Biochemist: The target is a DUF7716 domain-containing protein from Eubacteriales, possibly just one domain of it, and the binder is a helical minibinder of 63 residues.

Target: MGKVEWRKPYKISELIEIVTKDYWVLNEPDIHGKHLCPDTGIFDLQLYTRKFEEEIYEDLVCYLEDYPEITDDDEEVFPEFVAEEGLVLLYSGENFEAVISGAFDQKLNPSMKEFIDSLNYYRDNDSYLDLE

Starting binder: SQKEREIRHIIELLQRIAFYSGDRPLTEEEIEDIEDILEKFSEGDLKRLIKKLQRMLRKLRKR

Backbone model:
Amino acid sequence: MGKVEWRKPYKISELIEIVTKDYWVLNEPDIHGKHLCPDTGIFDLQLYTRKFEEEIYEDLVCYLEDYPEITDDDEEVFPEFVAEEGLVLLYSGENFEAVISGAFDQKLNPSMKEFIDSLNYYRDNDSYLDLE
Amino acid sequence: SQKEREIRHIIELLQRIAFYSGDRPLTEEEIEDIEDILEKFSEGDLKRLIKKLQRMLRKLRKR
């Protein structure tokens, strides 16, 4: 999988696959680098949705766009795409990758459900879900 | 463990901060030393450090 594209619609499942695909290639079972993070481009962006979502699910559509600018008054100014499309923040790309990586460190092949559960848990609890 | 995941998160943040600050990447030895130090922190302290580093990174990496 290549790097993500800005301002395009992605399903959450597609972004998870992008992260896990690159992660698996870089961290083959016999060469485990717990400190390695795939360079997908997601880390440097944020995930935005068209409306506030209480729960993340596989088919949820989101858009990737830059972090807000911080003004001299310490106020956040979101990118024009976010404002013009009426988008709301779902997840920082940094946290998204950290959560997926954390799930992958617990099991070789977490299920899509386990990834989604991990994302929701972290969003709700500021802690990582322990997988079975 | 939670601590292992939190420590990895911190290491990644530190590498990105170094990059956007114009510093060289952390060496493998430096990473191991930092991990040893971080193992002594509580989970609460690690979480606070993550948030502080995330804030710092946001300010550094504007495009």

What is the site like?

Structural biologist: It spans target helices, strands and loops, mixing acidic residues such as Asp44, Glu94 and Asp126 with the aromatic Phe43, Tyr67 and Tyr128. The binder engages it mainly through helices 1 and 3. However believable, all the structures and binding effects here are computed, not measured.

Biochemist: The starting binder is our incumbent. What about p.Arg5Lys with p.Arg55Asn? Arg5 lies against target Gly102, Gln106 and Tyr128 and pairs with Asp130, while Arg55 grazes Ile70.

Structural biologist: Predicted binding is essentially unchanged. Lys5 keeps the salt bridge and most of the packing, and Asn55 gives up little, so the swaps probably cancel nothing important.

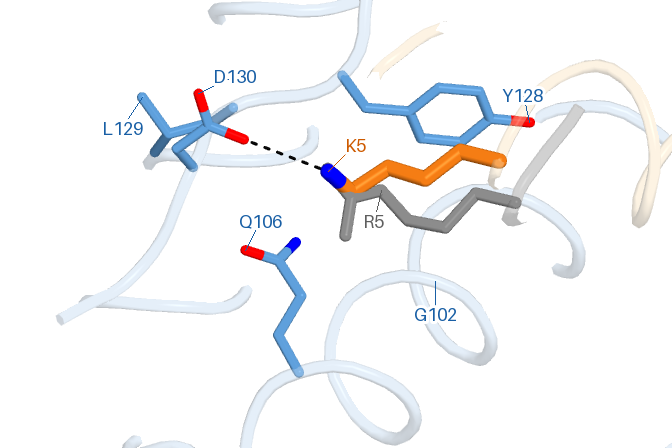
p.Arg5Lys near target Gln106, Tyr128 and Asp130, with the old side chain gray, the new orange and the target blue. In every panel, a dashed line is a polar contact in that particular model; some don't hold up in repeat predictions, and the text doesn't count them.

Biochemist: And p.Arg8Val with p.Lys62Ile? Arg8 forms a salt bridge with target Asp105, and Lys62 rests on Glu69.

Structural biologist: The calculation disfavors this variant and cannot place it reliably. Removing positive charges beside acidic residues may be the cost.

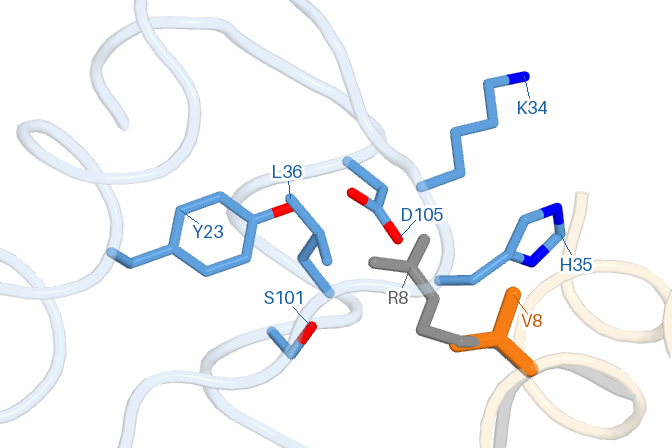
p.Arg8Val, overlaid on the earlier pose, near target Tyr23, Ser101 and Asp105.

Biochemist: What of p.Glu6Gln with p.Met56Val? Glu6 only brushes target Tyr128, and Met56 has no lasting contact.

Structural biologist: There is no clear predicted change. Both positions stay peripheral. Binder Lys47 loses its hydrogen bonds to target Asp126 and Ser127, apparently without a net penalty.

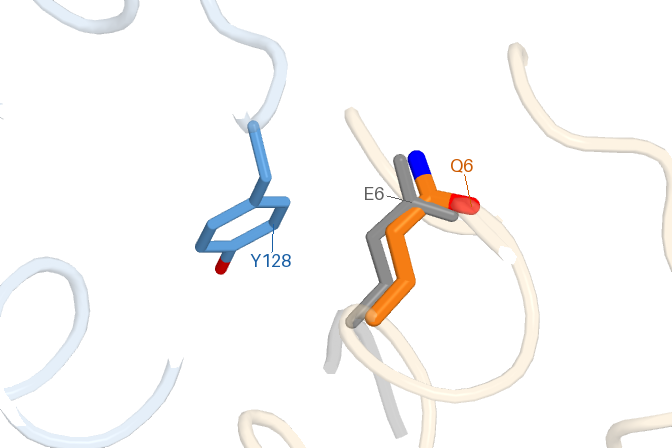
p.Glu6Gln beside target Tyr128.

Biochemist: Take p.Glu4Lys with p.Arg16Ile. Glu4 has no regular target partner, while Arg16 lies on target Phe43 and pairs with Asp44.

Structural biologist: That is a predicted loss, with no dependable binding geometry. Short, branched isoleucine may cover Phe43 poorly and offers Asp44 nothing, though Lys4 could also contribute.

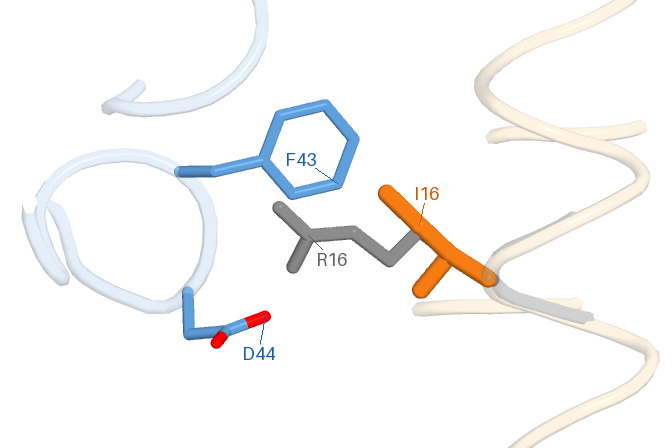
p.Arg16Ile, overlaid on the earlier pose, near target Phe43 and Asp44.

Biochemist: How about p.Arg8Lys with p.Arg58Gln? Arg8 pairs with target Asp105, and Arg58 leans on Tyr67 and pairs with Glu76.

Structural biologist: Predicted binding is improved, and this becomes the incumbent. Lys8 keeps Asp105 and adds hydrogen bonds to target Tyr23 and Ser101. Gln58 fits against Tyr67, Pro68 and Ile70 and hydrogen-bonds to the Pro68 backbone, while binder Arg55 takes over Glu76. The pair seems to add polar contacts without leaving either acid unpartnered.

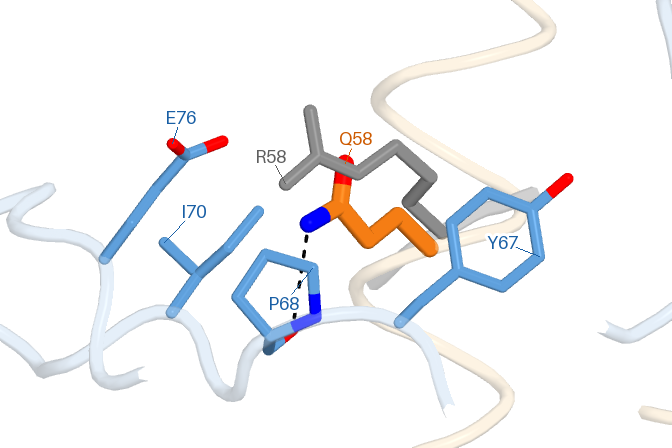
p.Arg58Gln among target Tyr67, Pro68, Ile70 and Glu76.

Biochemist: Consider p.Gln54Tyr with p.Leu57Phe. Gln54 hydrogen-bonds to target Glu94 and Asn95, and Leu57 touches Phe43.

Structural biologist: Predicted binding is sharply reduced, and no convincing complex emerges. Two rings may crowd this region while displacing the amide's hydrogen bonds.

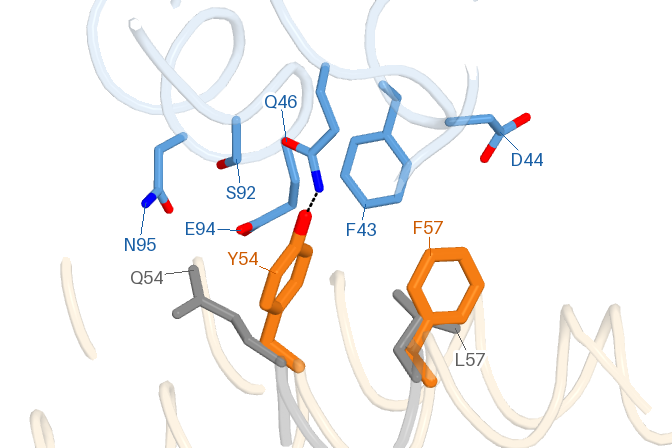
p.Gln54Tyr and p.Leu57Phe near target Phe43, Glu94 and Asn95.

Biochemist: What happens with p.Gln58Asn and p.Arg61Tyr? Gln58 holds the target's Tyr67 to Ile70 stretch. Arg61 lies on Tyr67, pairs with Asp44 and hydrogen-bonds to the Phe43 backbone.

Structural biologist: They are predicted to weaken binding. Asn58 reaches only Tyr67, and binder Arg55 loses Glu76. Tyr61 still packs here and hydrogen-bonds to Asp44, but cannot form a salt bridge. Lost reach and lost charge could both matter.

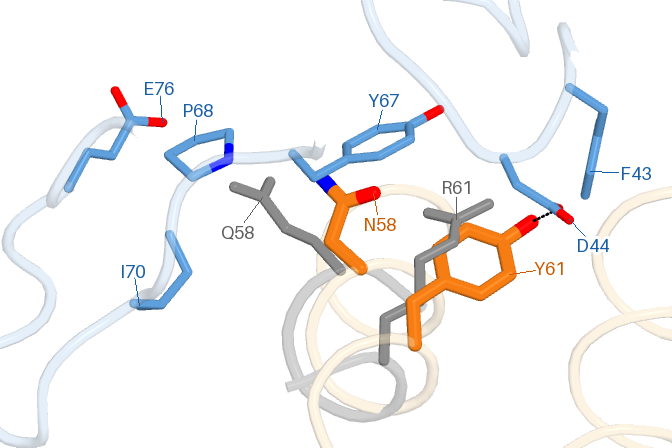
p.Arg61Tyr and p.Gln58Asn near target Asp44, Tyr67 and Pro68.

Biochemist: And p.Arg5Leu with p.Arg16Tyr? These arginines pair with target Asp130 and Asp44 and lie on Tyr128 and Phe43, respectively.

Structural biologist: The prediction stays about level. Leu5 packs against target Gly102, Asp105, Gln106 and Tyr128, and Tyr16 against Leu36 and Phe43. Broader packing may make up for the lost salt bridges.

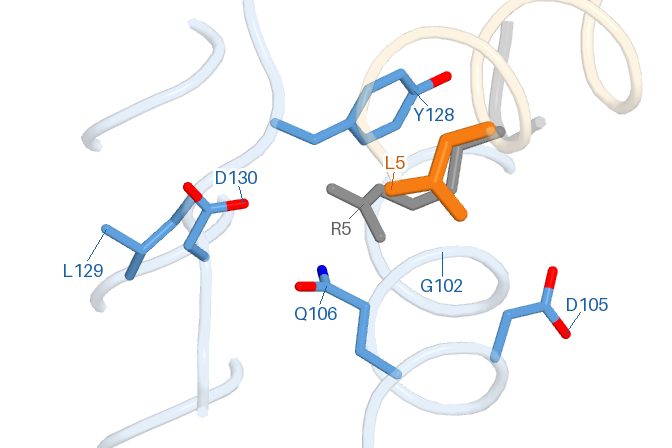
p.Arg5Leu near target Gly102, Asp105, Gln106 and Tyr128.

Biochemist: What about p.Glu6Lys with p.Ile31Met? Glu6 skims target Tyr128, and Ile31 makes no consistent contact.

Structural biologist: Predicted binding is reduced. Lys6 just reaches target Asp126, Ser127 and Tyr128, and Met31 stays clear. Binder Lys47 loses its hydrogen bonds, but that was tolerated earlier, so the contacts leave this unexplained.

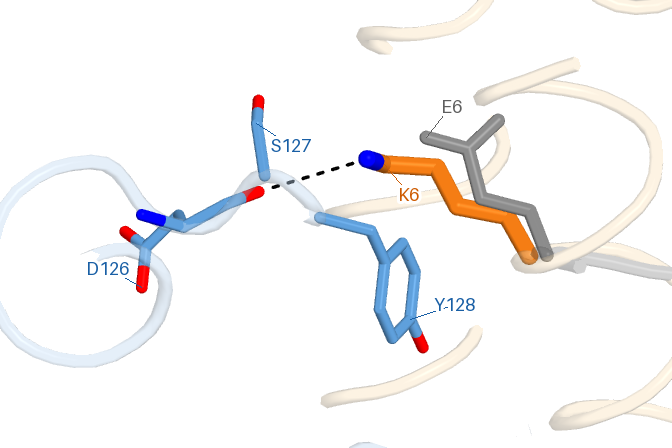
p.Glu6Lys beside target Asp126, Ser127 and Tyr128.

Biochemist: Take p.Arg5Ser with p.Arg61Phe. Arg5 contacts target Tyr128 and Asp130, and Arg61 contacts Phe43, Asp44 and Tyr67.

Structural biologist: The calculation strongly disfavors it and leaves its placement uncertain. Serine probably lacks the bulk to pack as leucine did, and phenylalanine cannot supply Arg61's polar bonds.

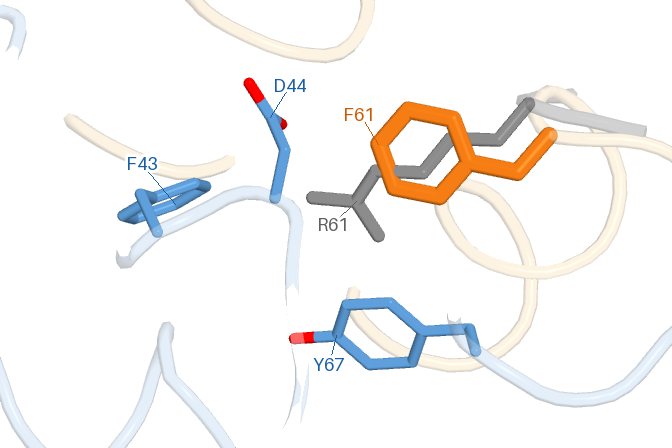
p.Arg61Phe, overlaid on the earlier pose, near target Phe43, Asp44 and Tyr67.

Biochemist: How do p.Leu13Met and p.Gln54Met fare? Both original residues touch target Glu94, and Gln54 hydrogen-bonds to it and Asn95.

Structural biologist: They give a predicted loss. Met13 hardly reaches Glu94, Met54 packs on Glu94 and Asn95 without hydrogen bonds, and binder Lys51 and Gln58 lose polar contacts too. Filling the space at 54 seems insufficient.

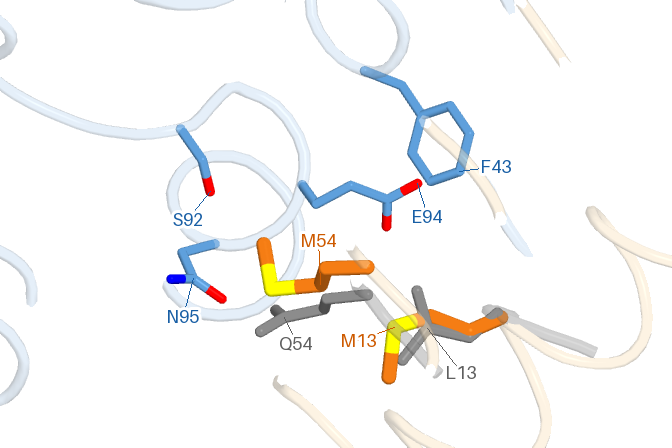
p.Gln54Met and p.Leu13Met near target Phe43, Glu94 and Asn95.

Biochemist: Consider p.Lys47Glu with p.Arg61Tyr. Lys47 hydrogen-bonds to target Ser127 and the Asp126 backbone, and Arg61 pairs with Asp44.

Structural biologist: This variant is disfavored by the calculation, with no trustworthy pose. Glu47 might repel Asp126, but Tyr61 also featured in an earlier loss, so the charge reversal cannot be singled out.

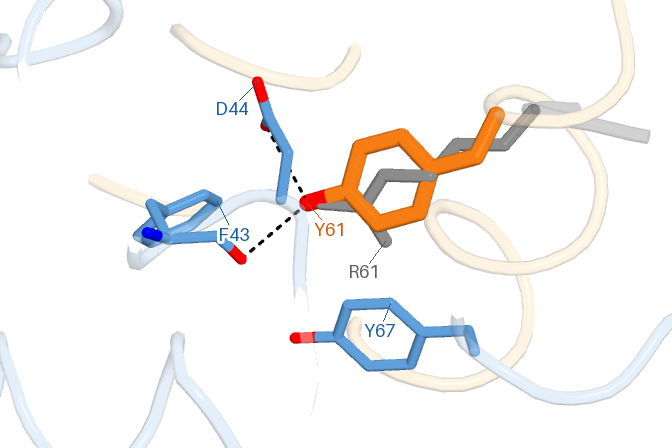
p.Arg61Tyr near target Phe43, Asp44 and Tyr67.

Biochemist: And p.Lys8Arg with p.Arg61Glu? Lys8 bonds to target Tyr23, Ser101 and Asp105, while Arg61 bonds to Phe43 and Asp44.

Structural biologist: Predicted binding drops, and the binder's position is unresolved. Glu61 would put like charges together at Asp44, and restoring Arg8 may forfeit lysine's hydrogen bonds.

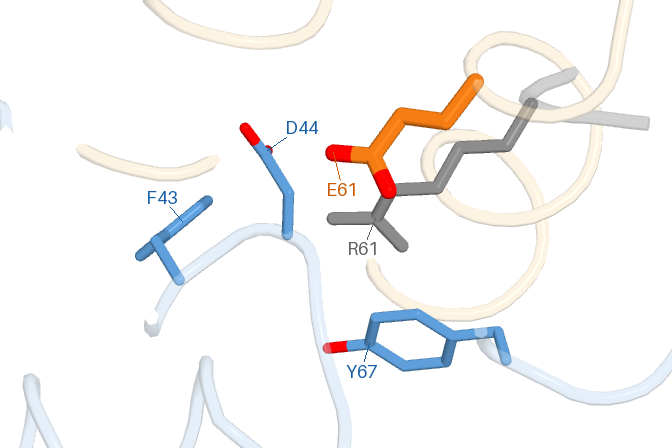
p.Arg61Glu near target Phe43, Asp44 and Tyr67.

Biochemist: What of p.Glu32Val with p.Gln54Leu? Glu32 has no stable target contact, and Gln54 bonds to target Glu94 and Asn95.

Structural biologist: A large loss is predicted, without a reliable complex. Leucine cannot hydrogen-bond through its side chain. Every replacement of Gln54 has accompanied a loss, suggesting its amide matters, though none comes alone.

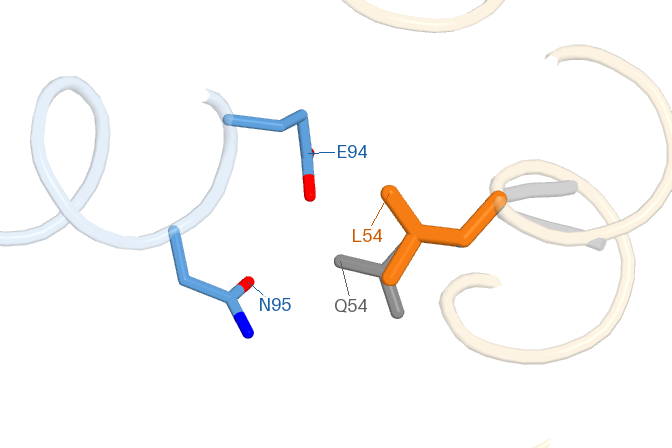
p.Gln54Leu, overlaid on the earlier pose, near target Glu94 and Asn95.

Biochemist: How about p.Arg16Leu with p.Lys51Ile? Arg16 lies on target Phe43 and pairs with Asp44, and Lys51 pairs with Asp126.

Structural biologist: These are predicted to weaken binding greatly, and no firm pose results. Neither can form a salt bridge, and leucine may lack the compensating surface that tyrosine offered at 16.

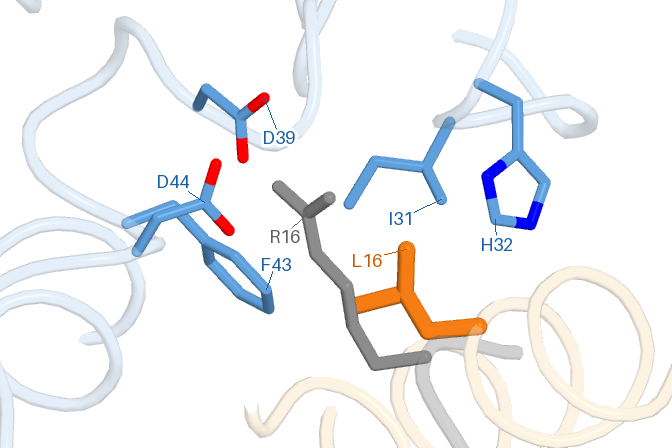
p.Arg16Leu near target Phe43 and Asp44.

Biochemist: Take p.Arg5Asp with p.Lys51Ser. Arg5 packs on target Tyr128 and pairs with Asp130, and Lys51 pairs with Asp126.

Structural biologist: Predicted binding falls steeply, and the modelled arrangement is doubtful. Asp5 would bring little bulk and a negative charge near target Asp105 and Asp130, while Ser51 probably leaves Asp126 unpaired.

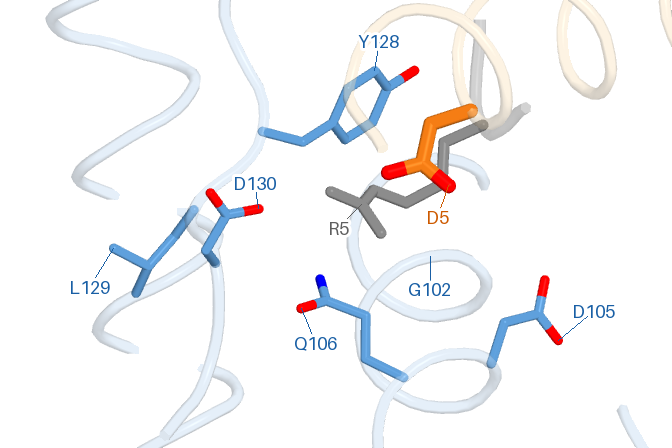
p.Arg5Asp near target Asp105, Tyr128 and Asp130.

Biochemist: What happens with p.His9Phe and p.Glu12Val? His9 hydrogen-bonds to target Glu94 and Tyr128 and touches Ala98, while Glu12 grazes Ser101.

Structural biologist: The calculation strongly favors this variant, making it the incumbent. Phe9 packs against target Phe43, Glu94 and Ala98, and Val12 also meets Phe43. Burying that ring and removing a negative charge near an acidic surface plausibly outweigh the lost hydrogen bonds and binder Leu57's lost contact with Phe43. The two contributions cannot be separated.

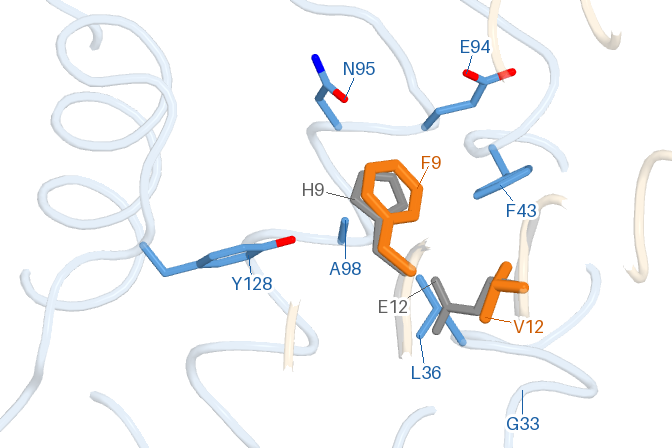
p.His9Phe and p.Glu12Val near target Leu36, Phe43, Glu94 and Ala98.

Biochemist: And p.Arg5Tyr with p.Lys62Trp? Arg5 packs on target Gly102, Gln106 and Tyr128 and pairs with Asp130, while Lys62 now has no steady partner.

Structural biologist: That is a predicted gain, and it is carried forward. Tyr5 lies against target Asp105, Gln106 and Tyr128. Trp62 packs on Pro68 and Glu69 and hydrogen-bonds to the backbone of Tyr67 and Pro68. Binder Lys8 and Phe9 also reach target Leu36, though binder Tyr20 loses Asp44. The rings likely help by extending coverage at both ends of the interface.

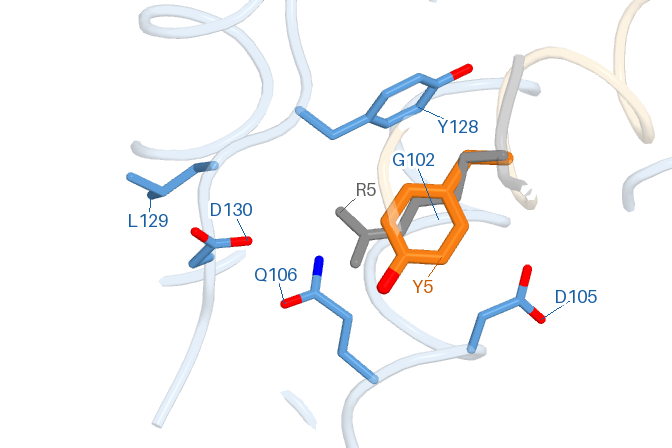
p.Arg5Tyr near target Asp105, Gln106 and Tyr128.

Biochemist: Which design comes out best overall?

Structural biologist: That one, combining p.Arg5Tyr, p.Arg8Lys, p.His9Phe, p.Glu12Val, p.Arg58Gln and p.Lys62Trp. Its predicted binding is greatly improved over the start, with a confidently modelled interface.

Final binder: SQKEYEIKFIIVLLQRIAFYSGDRPLTEEEIEDIEDILEKFSEGDLKRLIKKLQRMLQKLRWR

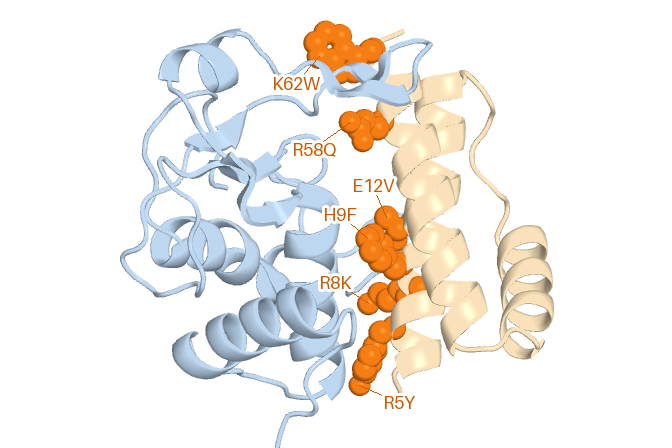
The final complex, with the target pale blue, the binder pale orange and side chains differing from the start as orange spheres.

Biochemist: So what does this target want from a binder?

Structural biologist: The predictions favor a nonpolar patch supported by well-placed polar groups, although paired substitutions make each position's role an inference. On helix 1, they favor Phe9 and Val12 over target Leu36 and Phe43, Lys8 at Ser101 and Asp105, and a sizeable side chain at 5, charged or not, against Tyr128. Position 16 suits arginine or perhaps tyrosine.

On helix 3, they favor glutamines at 54, for target Glu94 and Asn95, and at 58, for the Pro68 backbone, with Trp62 alongside. Binder Lys47 and Lys51 meet target Asp126, Arg55 meets Asp74 and Glu76, and Arg61 meets Asp44 and Glu94.

The calculations argue against small residues at 5, branched aliphatic ones at 16, replacing Lys51, Gln54 or Arg61, and putting acidic side chains opposite the target's own.